# Nanobody variants against a Fis family transcriptional regulator

The target is a Fis family transcriptional regulator from Gammaproteobacteria.

Target sequence: MKKTDKKHEKAIITALTKVCDQAMETFEGFQWLTHQVDFNDISRSIKVTCVFETRAQVSHFIGSPTGGEKRKEMSRLIQSELKPLGIQLQDSFKQIKFDSEEACLEEHQGKWNHRLGNL

Starting nanobody (VHH), numbered sequentially along the chain: EVQLVESGGGLVQPGGSLRLSCAASGFDLEYAVSSWVRQAPGKGLEWIGRILMSGRTEYNPSLKSLVTISRDNSKNTLYLQMNSLRAEDTATYYCATLITLTNEVPDEYWGQGTTVTVSS

Here is the predicted structure of the unmutated complex.
């Protein structure tokens, strides 16, 4: 990892930590988030996975009429913290994902490296 | 190299207090979700609680009044404060961490544990 990549990574972590703090207060069931990025093209490659406790909480976020507004709110929060870094998501629908501890437990025995390593 | 080393265990009398430490190296605890877990002799793992990157804590409801998890980022060390100890708190105590905010896929790491014995 280049020296400039380490500086970008640190800035991304700082921004996403702020997202975590706000999300814990705003969204029922939110647990943590993680990111993956290719430093050769940060804005197109960055992918943020938001992890909730249960499958039902994720389904509410994605699939219900009222949950769609919460999904947009979370997406706007993430984008607002990344924008000052010069990171503008190209397709936020594909670059911001939602998942759950329950799904990881049931499908991958709780091993996030197995579940997210297939993305 | 990621390492987690627990310390502070030992023999304590009922009613006493104890603070366990978990020294982390090879990553910053600030960028991870860290947990304390214990295993009493002959029993399964019991989740005590966790601390998130934001500093927020979550606890097993049955233990919430007895324990406090904290983190000192400058020392890269996680703490478990336990109060009003009883014989049923006798266990090996582990710290476990999920390194979440990294350019690598999140992975879970465990320490070797420190043993607490509560006995009169």
């Amino acid at each position: 990892m280049k020296k400039t990549d380490k500086k970008h990574e640190k800035a991304i972590i700082t921004a996403l930590t702020k997202v975590c703090d706000q999300a814990m207060e705003t969204f029922e069931g939110f647990q943590w988030l993680t990111h993956q990025v290719d430093f050769n093209d940060i804005s197109r490659s960055i992918k943020v996975t938001c992890v909730f406790e249960t499958r039902a909480q994720v389904s509410h976020f994605i699939g219900s009429p009222t949950g769609g507004e919460k999904r947009k709110e979370m997406s706007r929060l993430i984008q607002s913290e990344l924008k000052p870094l010069g990171i503008q998501l190209q397709d936020s629908f594909k670059q911001i994902k939602f998942d759950s501890e329950e799904a990881c437990l049931e499908e991958h025995q709780g091993k996030w490296n197995h579940r997210l390593g297939n993305l | 190299e990621v390492q987690l080393v627990e310390s502070g265990g030992g023999l304590v009398q009922p009613g006493g207090s104890l603070r366990l430490s978990c020294a982390a190296s090879g990553f910053d605890l600030e960028y991870a979700v860290s947990s304390w877990v214990r295993q009493a002799p002959g029993k399964g793992l019991e989740w005590i609680g966790r601390i998130l990157m934001s500093g927020r804590t979550e606890y097993n409801p049955s233990l919430k009044s007895l324990v406090t998890i904290s983190r000192d980022n400058s020392k890269n060390t996680l703490y478990l404060q336990m109060n009003s100890l009883r014989a049923e708190d006798t266990a090996t105590y582990y710290c476990a961490t999920l390194i979440t905010l990294t350019n690598e896929v999140p992975d879970e790491y465990w320490g070797q544990g420190t043993t607490v014995t509560v006995s009169s």

All structures and binding effects described here are computed predictions, not measurements.

## The CDRs at the target's strands and adjoining loop

Trial 1 makes N103W in CDR3. Our calculations indicate that it disfavors complex formation relative to the template, meaning the best design so far, here the starting sequence. Binder N103 hydrogen-bonds to the backbone of target V37, lies against target F39 and bonds through its own backbone to target E9. The tryptophan variant cannot be placed reliably, so one can only infer that its ring is a poor substitute for a small polar amide. N103 stays.

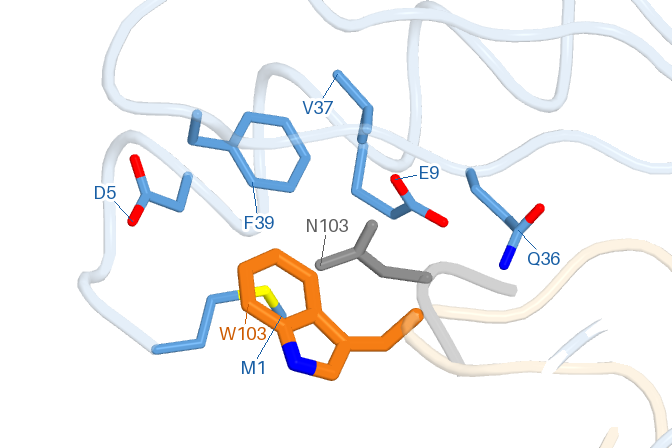
N103W beside target E9, V37 and F39, with the old side chain in gray, the new one in orange and target residues in blue. Throughout, dashed lines are the polar contacts of just the one model drawn; the discussion ignores those that don't recur across predictions.

Trial 2 makes R50N in CDR2, and predicted affinity declines from that of the template. Binder R50 hydrogen-bonds to target Q31, on a strand. Asparagine is shorter and uncharged and may be unable to reach this partner, although the mutant's geometry is too uncertain to confirm that. The template keeps arginine.

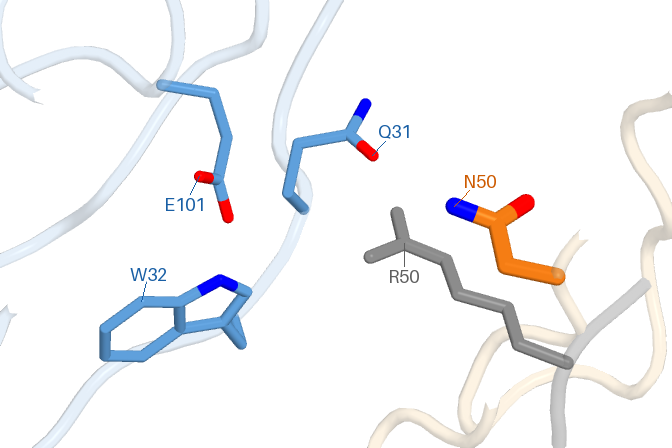
R50N with target Q31, W32 and E101.

In trial 3, with T100V in CDR3, the binder is predicted to outperform the template. Threonine and valine both rest against target W32 and form a backbone hydrogen bond to target T34, so the contacts alone do not explain the gain. Valine keeps the branched shape while replacing a hydroxyl with a methyl, which plausibly costs less to bury beside tryptophan. T100V is carried forward.

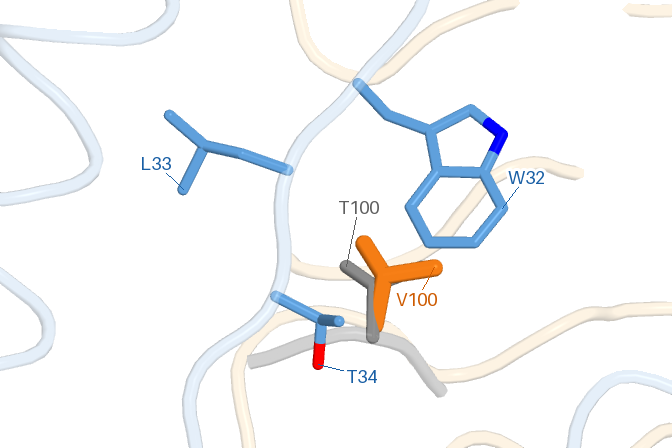
T100V against target W32, L33 and T34.

Trial 4 introduces V33M in CDR1, which our calculations indicate strongly disfavors complex formation. Methionine touches target W32 as valine does, but contacts change in CDR2. Binder R50 loses the salt bridge it makes to target E101 in the template, binder M53 leaves target W32, and binder R56 leaves target M24 while gaining a salt bridge to target E25. The longer side chain may crowd the neighboring loop out of position. V33 is retained.

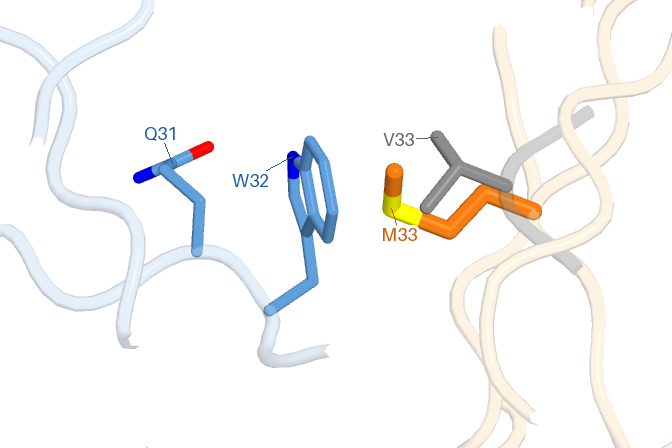
V33M beside target Q31 and W32.

Trial 5 tests L98P in CDR3, and predicted affinity falls far below the template's. Binder L98 contacts target W32, on a strand, and target W112, in a helix. The mutant has no dependable modelled arrangement. Proline probably lacks the reach to span these rings, and it also removes a backbone NH and restricts the loop's conformation. The mutation is dropped.

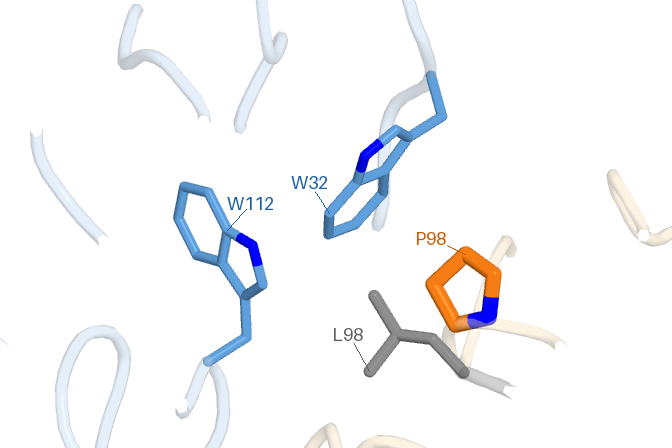
L98P with target W32 and W112.

With N103Y in CDR3, the binder of trial 6 is expected to underperform the template by a wide margin. Tyrosine keeps the contact with target F39, adds packing against target M1 and E9, and forms a backbone hydrogen bond to that glutamate. However, the asparagine's hydrogen bond to the backbone of target V37 disappears, suggesting that extra contact surface does not make up for this polar interaction. N103 remains.

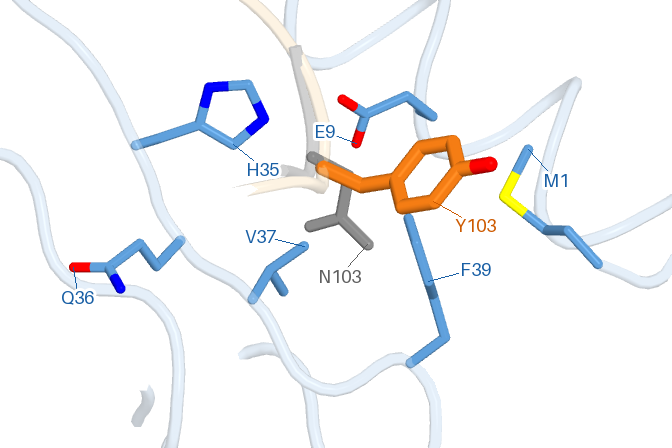
N103Y among target M1, E9, V37 and F39.

For V100F in CDR3, trial 7, the calculations indicate that complex formation becomes much less favorable. Binder V100 sits against target W32, with its backbone close enough to hydrogen-bond to target T34. A phenyl ring may not fit where the chains approach so closely, though the variant's placement is unresolved. Hydrophobicity alone appears insufficient here, and valine is kept.

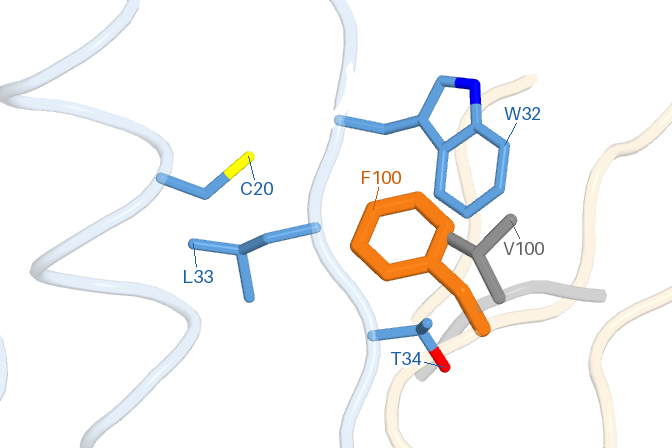
V100F near target C20, W32, L33 and T34.

## CDR3 and CDR2 along the target's helices

Trial 8 makes D107T in CDR3, and predicted affinity shows no real departure from the template. Binder D107 hydrogen-bonds to and lies against target N113, whereas threonine only grazes it. Binder V105 also loses contact with target G117. These interactions seem to contribute little on balance, perhaps because water competes well for the polar groups. The template keeps D107.

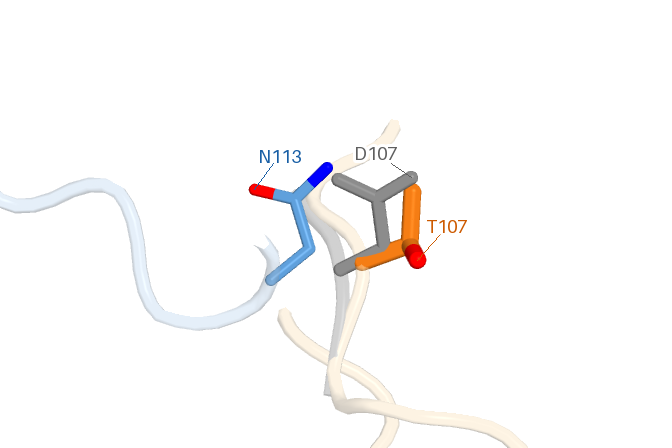
D107T beside target N113.

In trial 9, with T102V in CDR3, the binder is predicted to perform far worse than the template. Threonine makes only glancing contact with target H35, and valine similarly brushes target E9 and H35, which does little to explain so large an effect. The adjacent binder L101 does lose its contact with target T17, so the hydroxyl may help shape or solvate the loop. The exchange favored at position 100 thus does not transfer, and T102 stays.

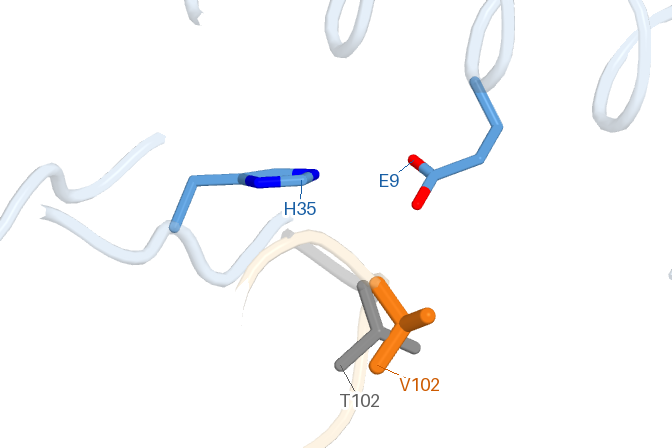
T102V with target E9 and H35.

Trial 10 makes L101S in CDR3, and our calculations indicate that it strongly disfavors the complex. Binder L101 nestles against target I13 and T17, on a helix, and target L33, on a strand. No reliable binding geometry emerges for serine. A small polar side chain would presumably leave this largely nonpolar patch unfilled. Leucine is retained.

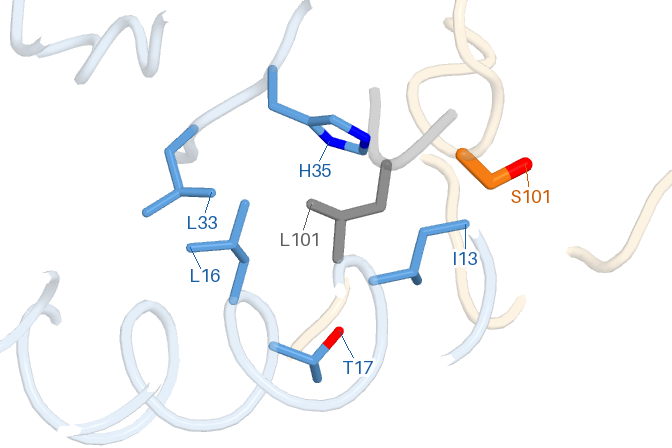
L101S among target I13, L16, T17 and L33.

Trial 11, L98N in CDR3, brings a steep decline in predicted affinity from the template. Asparagine is close to leucine in size but would put a polar amide where leucine meets target W32 and W112. Its actual position is uncertain. Taken with the proline result, this suggests that the site needs both leucine's reach and its nonpolar surface, and L98 remains.

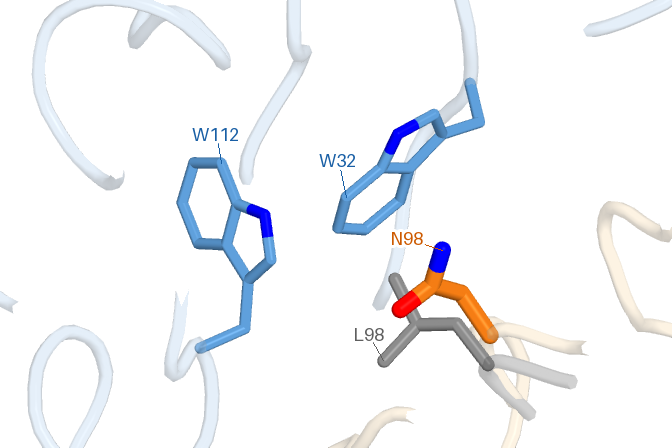
L98N beside target W32 and W112.

With L52R in CDR2, trial 12, the binder is expected to fall far short of the template. Binder L52 makes a hydrophobic contact with M24 in a target helix, and the arginine variant cannot be positioned with confidence. A long, charged side chain is probably costly to accommodate against methionine. The mutation is not adopted.

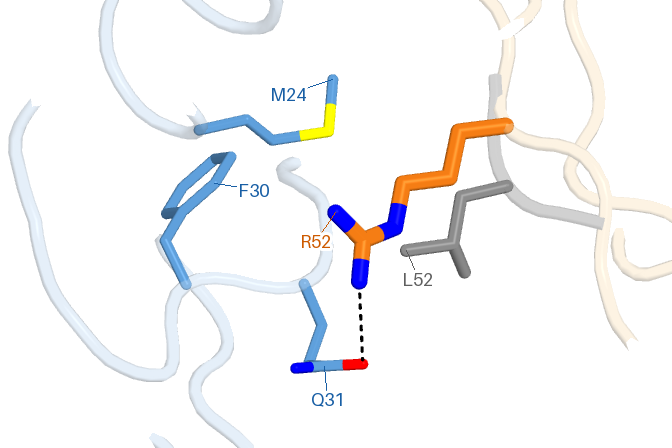
L52R near target M24, F30 and Q31.

## The target's V37 loop, W112 region and E101

Trial 13 introduces N103D in CDR3, which the calculations indicate disfavors complex formation. Aspartate touches target M1 and E9 and forms a backbone hydrogen bond to the latter, but gives up the bond to target V37 and the packing on target F39. Although shaped like asparagine, its side chain cannot donate a hydrogen bond, and its negative charge may be unwelcome near target E9. Asparagine is kept.

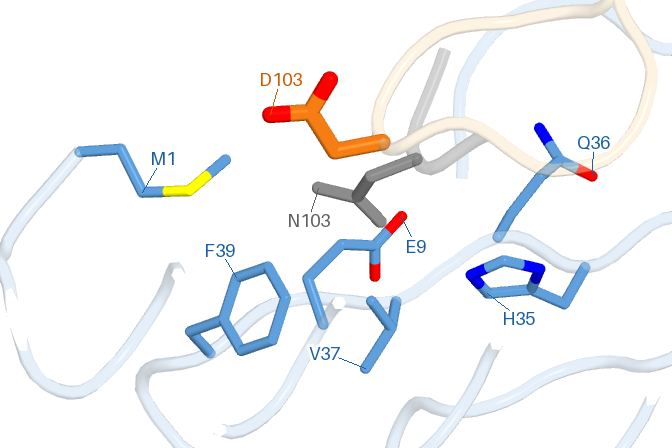
N103D with target M1, E9, V37 and F39.

Trial 14 makes V105P in CDR3, and predicted affinity improves over the template. Proline keeps valine's contacts with target N113 and G117 but not with target L116. Next to it, binder P106 gains packing against target W32 and W112, while binder D107 stops packing against target N113. Proline may hold the loop in a shape that presents residue 106 to the tryptophans. V105P joins T100V in the template.

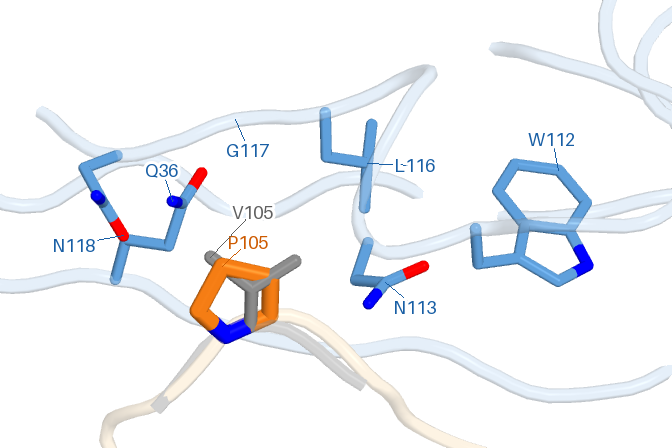
V105P beside target W112, N113, L116 and G117.

Trial 15 places N103D in this updated template, and the binder is predicted to underperform it. Here binder N103 both touches target V37 and hydrogen-bonds to its backbone. Aspartate loses these interactions, touches target M1 and retains the backbone bond to target E9, while binder P105 loses contact with target G117. The repeated result supports a role for the amide as a donor, and N103 stays.

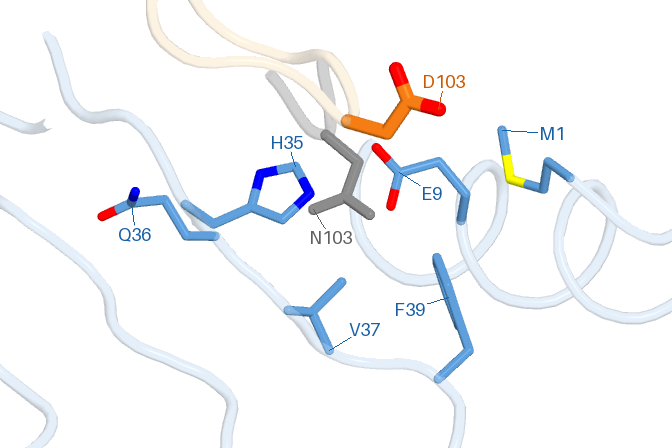
N103D near target M1, E9 and V37.

Trial 16 applies L98P to the same template, and our calculations again indicate a much less favorable complex. Binder L98 still spans target W32 and W112 in the template, and the proline variant again lacks a trustworthy placement. The contacts that binder P106 now makes with those rings apparently cannot replace leucine's. The mutation is set aside.

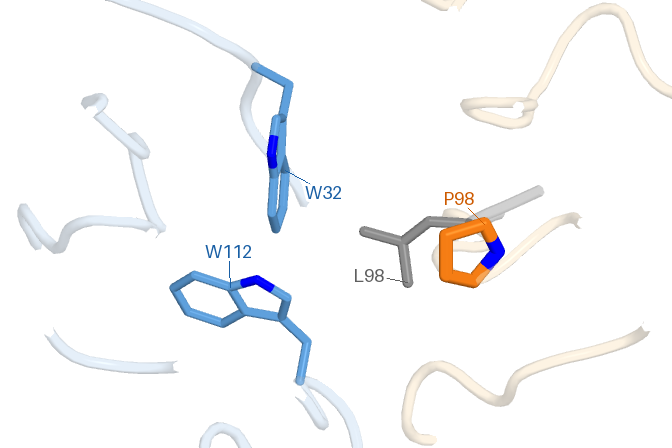
L98P shown with target W32 and W112.

Trial 17 makes P106L in CDR3, and predicted affinity rises above the template's. Leucine contacts target W32, T34, W112 and L116, just as proline does. The hydrogen bond between this position's backbone and that of target N113 is lost, as are the contacts of binder P105 with target N113 and G117. The gain is therefore not evident from the contacts, although the larger side chain may fill this mostly hydrophobic pocket more completely. P106L is carried forward.

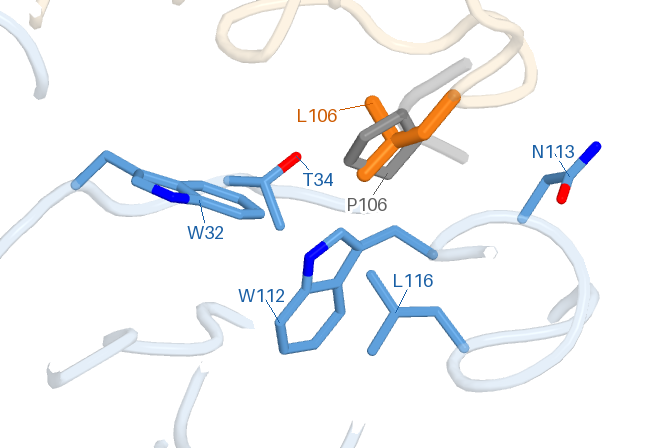
P106L among target W32, T34, W112 and L116.

In trial 18, with L106Y in place, the binder is predicted to underperform the template substantially. Tyrosine keeps leucine's contact with target L116 but leaves target W32, T34 and W112. It lies instead against target Q36 and N113, with a backbone hydrogen bond to the latter, and binder N103 gains contact with target F39. The rigid ring seems too large for the pocket, and the new interactions apparently do not compensate. L106 is retained.

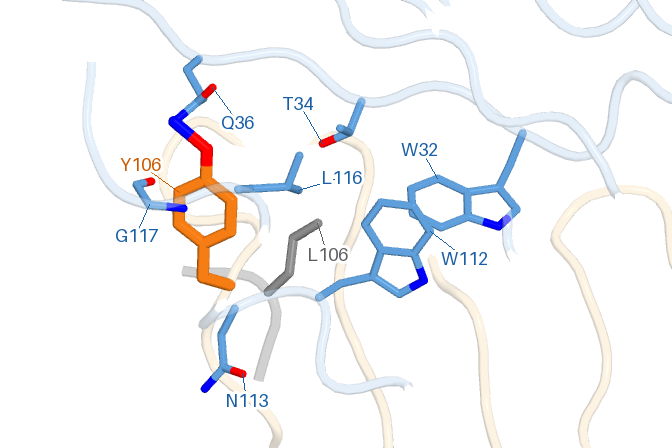
L106Y with target W32, Q36, W112, N113 and L116.

Trial 19 tests R50W in CDR2, which our calculations indicate strongly disfavors complex formation. In the template, binder R50 hydrogen-bonds to target Q31 and forms a salt bridge with target E101. Tryptophan touches the same residues but makes neither polar interaction. Together with R50N, this suggests a need for a long, positively charged side chain rather than polarity or bulk alone. R50 stays.

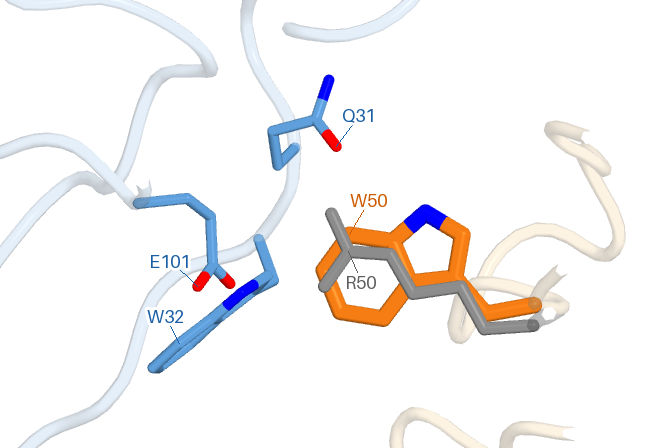
R50W beside target Q31, W32 and E101.

## The interface as a whole

The highest-ranked variant in the series is T100V/V105P/P106L. It is predicted to bind far better than the starting design, and its interface is modelled with confidence.

Final sequence: EVQLVESGGGLVQPGGSLRLSCAASGFDLEYAVSSWVRQAPGKGLEWIGRILMSGRTEYNPSLKSLVTISRDNSKNTLYLQMNSLRAEDTATYYCATLIVLTNEPLDEYWGQGTTVTVSS

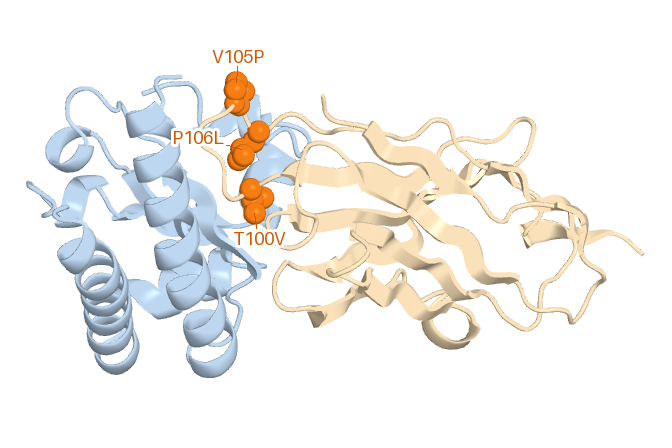
The whole final complex, with the target in pale blue, the binder in pale orange and the side chains of T100V/V105P/P106L as orange spheres.

The predictions favor aliphatic side chains of well-matched size around target W32 and W112: valine at binder positions 33 and 100, and leucine at 98 and 106, with proline at 105 probably shaping the loop. They also favor leucine at binder position 101, against target I13 and T17, and at 52. In the final model binder L52 lies against target Q31, while binder M53 meets target C20 and W32, and binder S54 and R56 cover target M24.

Among the binder's polar residues, the predictions favor arginine at 50 to reach target Q31 and E101, asparagine at 103 to bond with the backbone of target V37, and threonine at 102 despite its sparse contact. Position 107 accepts aspartate or threonine about equally.

The binder changes predicted to be worth avoiding are aromatic rings at 50, 100, 103 and 106, the longer methionine at 33, proline at 98, polar or charged replacements for the leucines at 52, 98 and 101, valine at 102, and a negative charge at 103.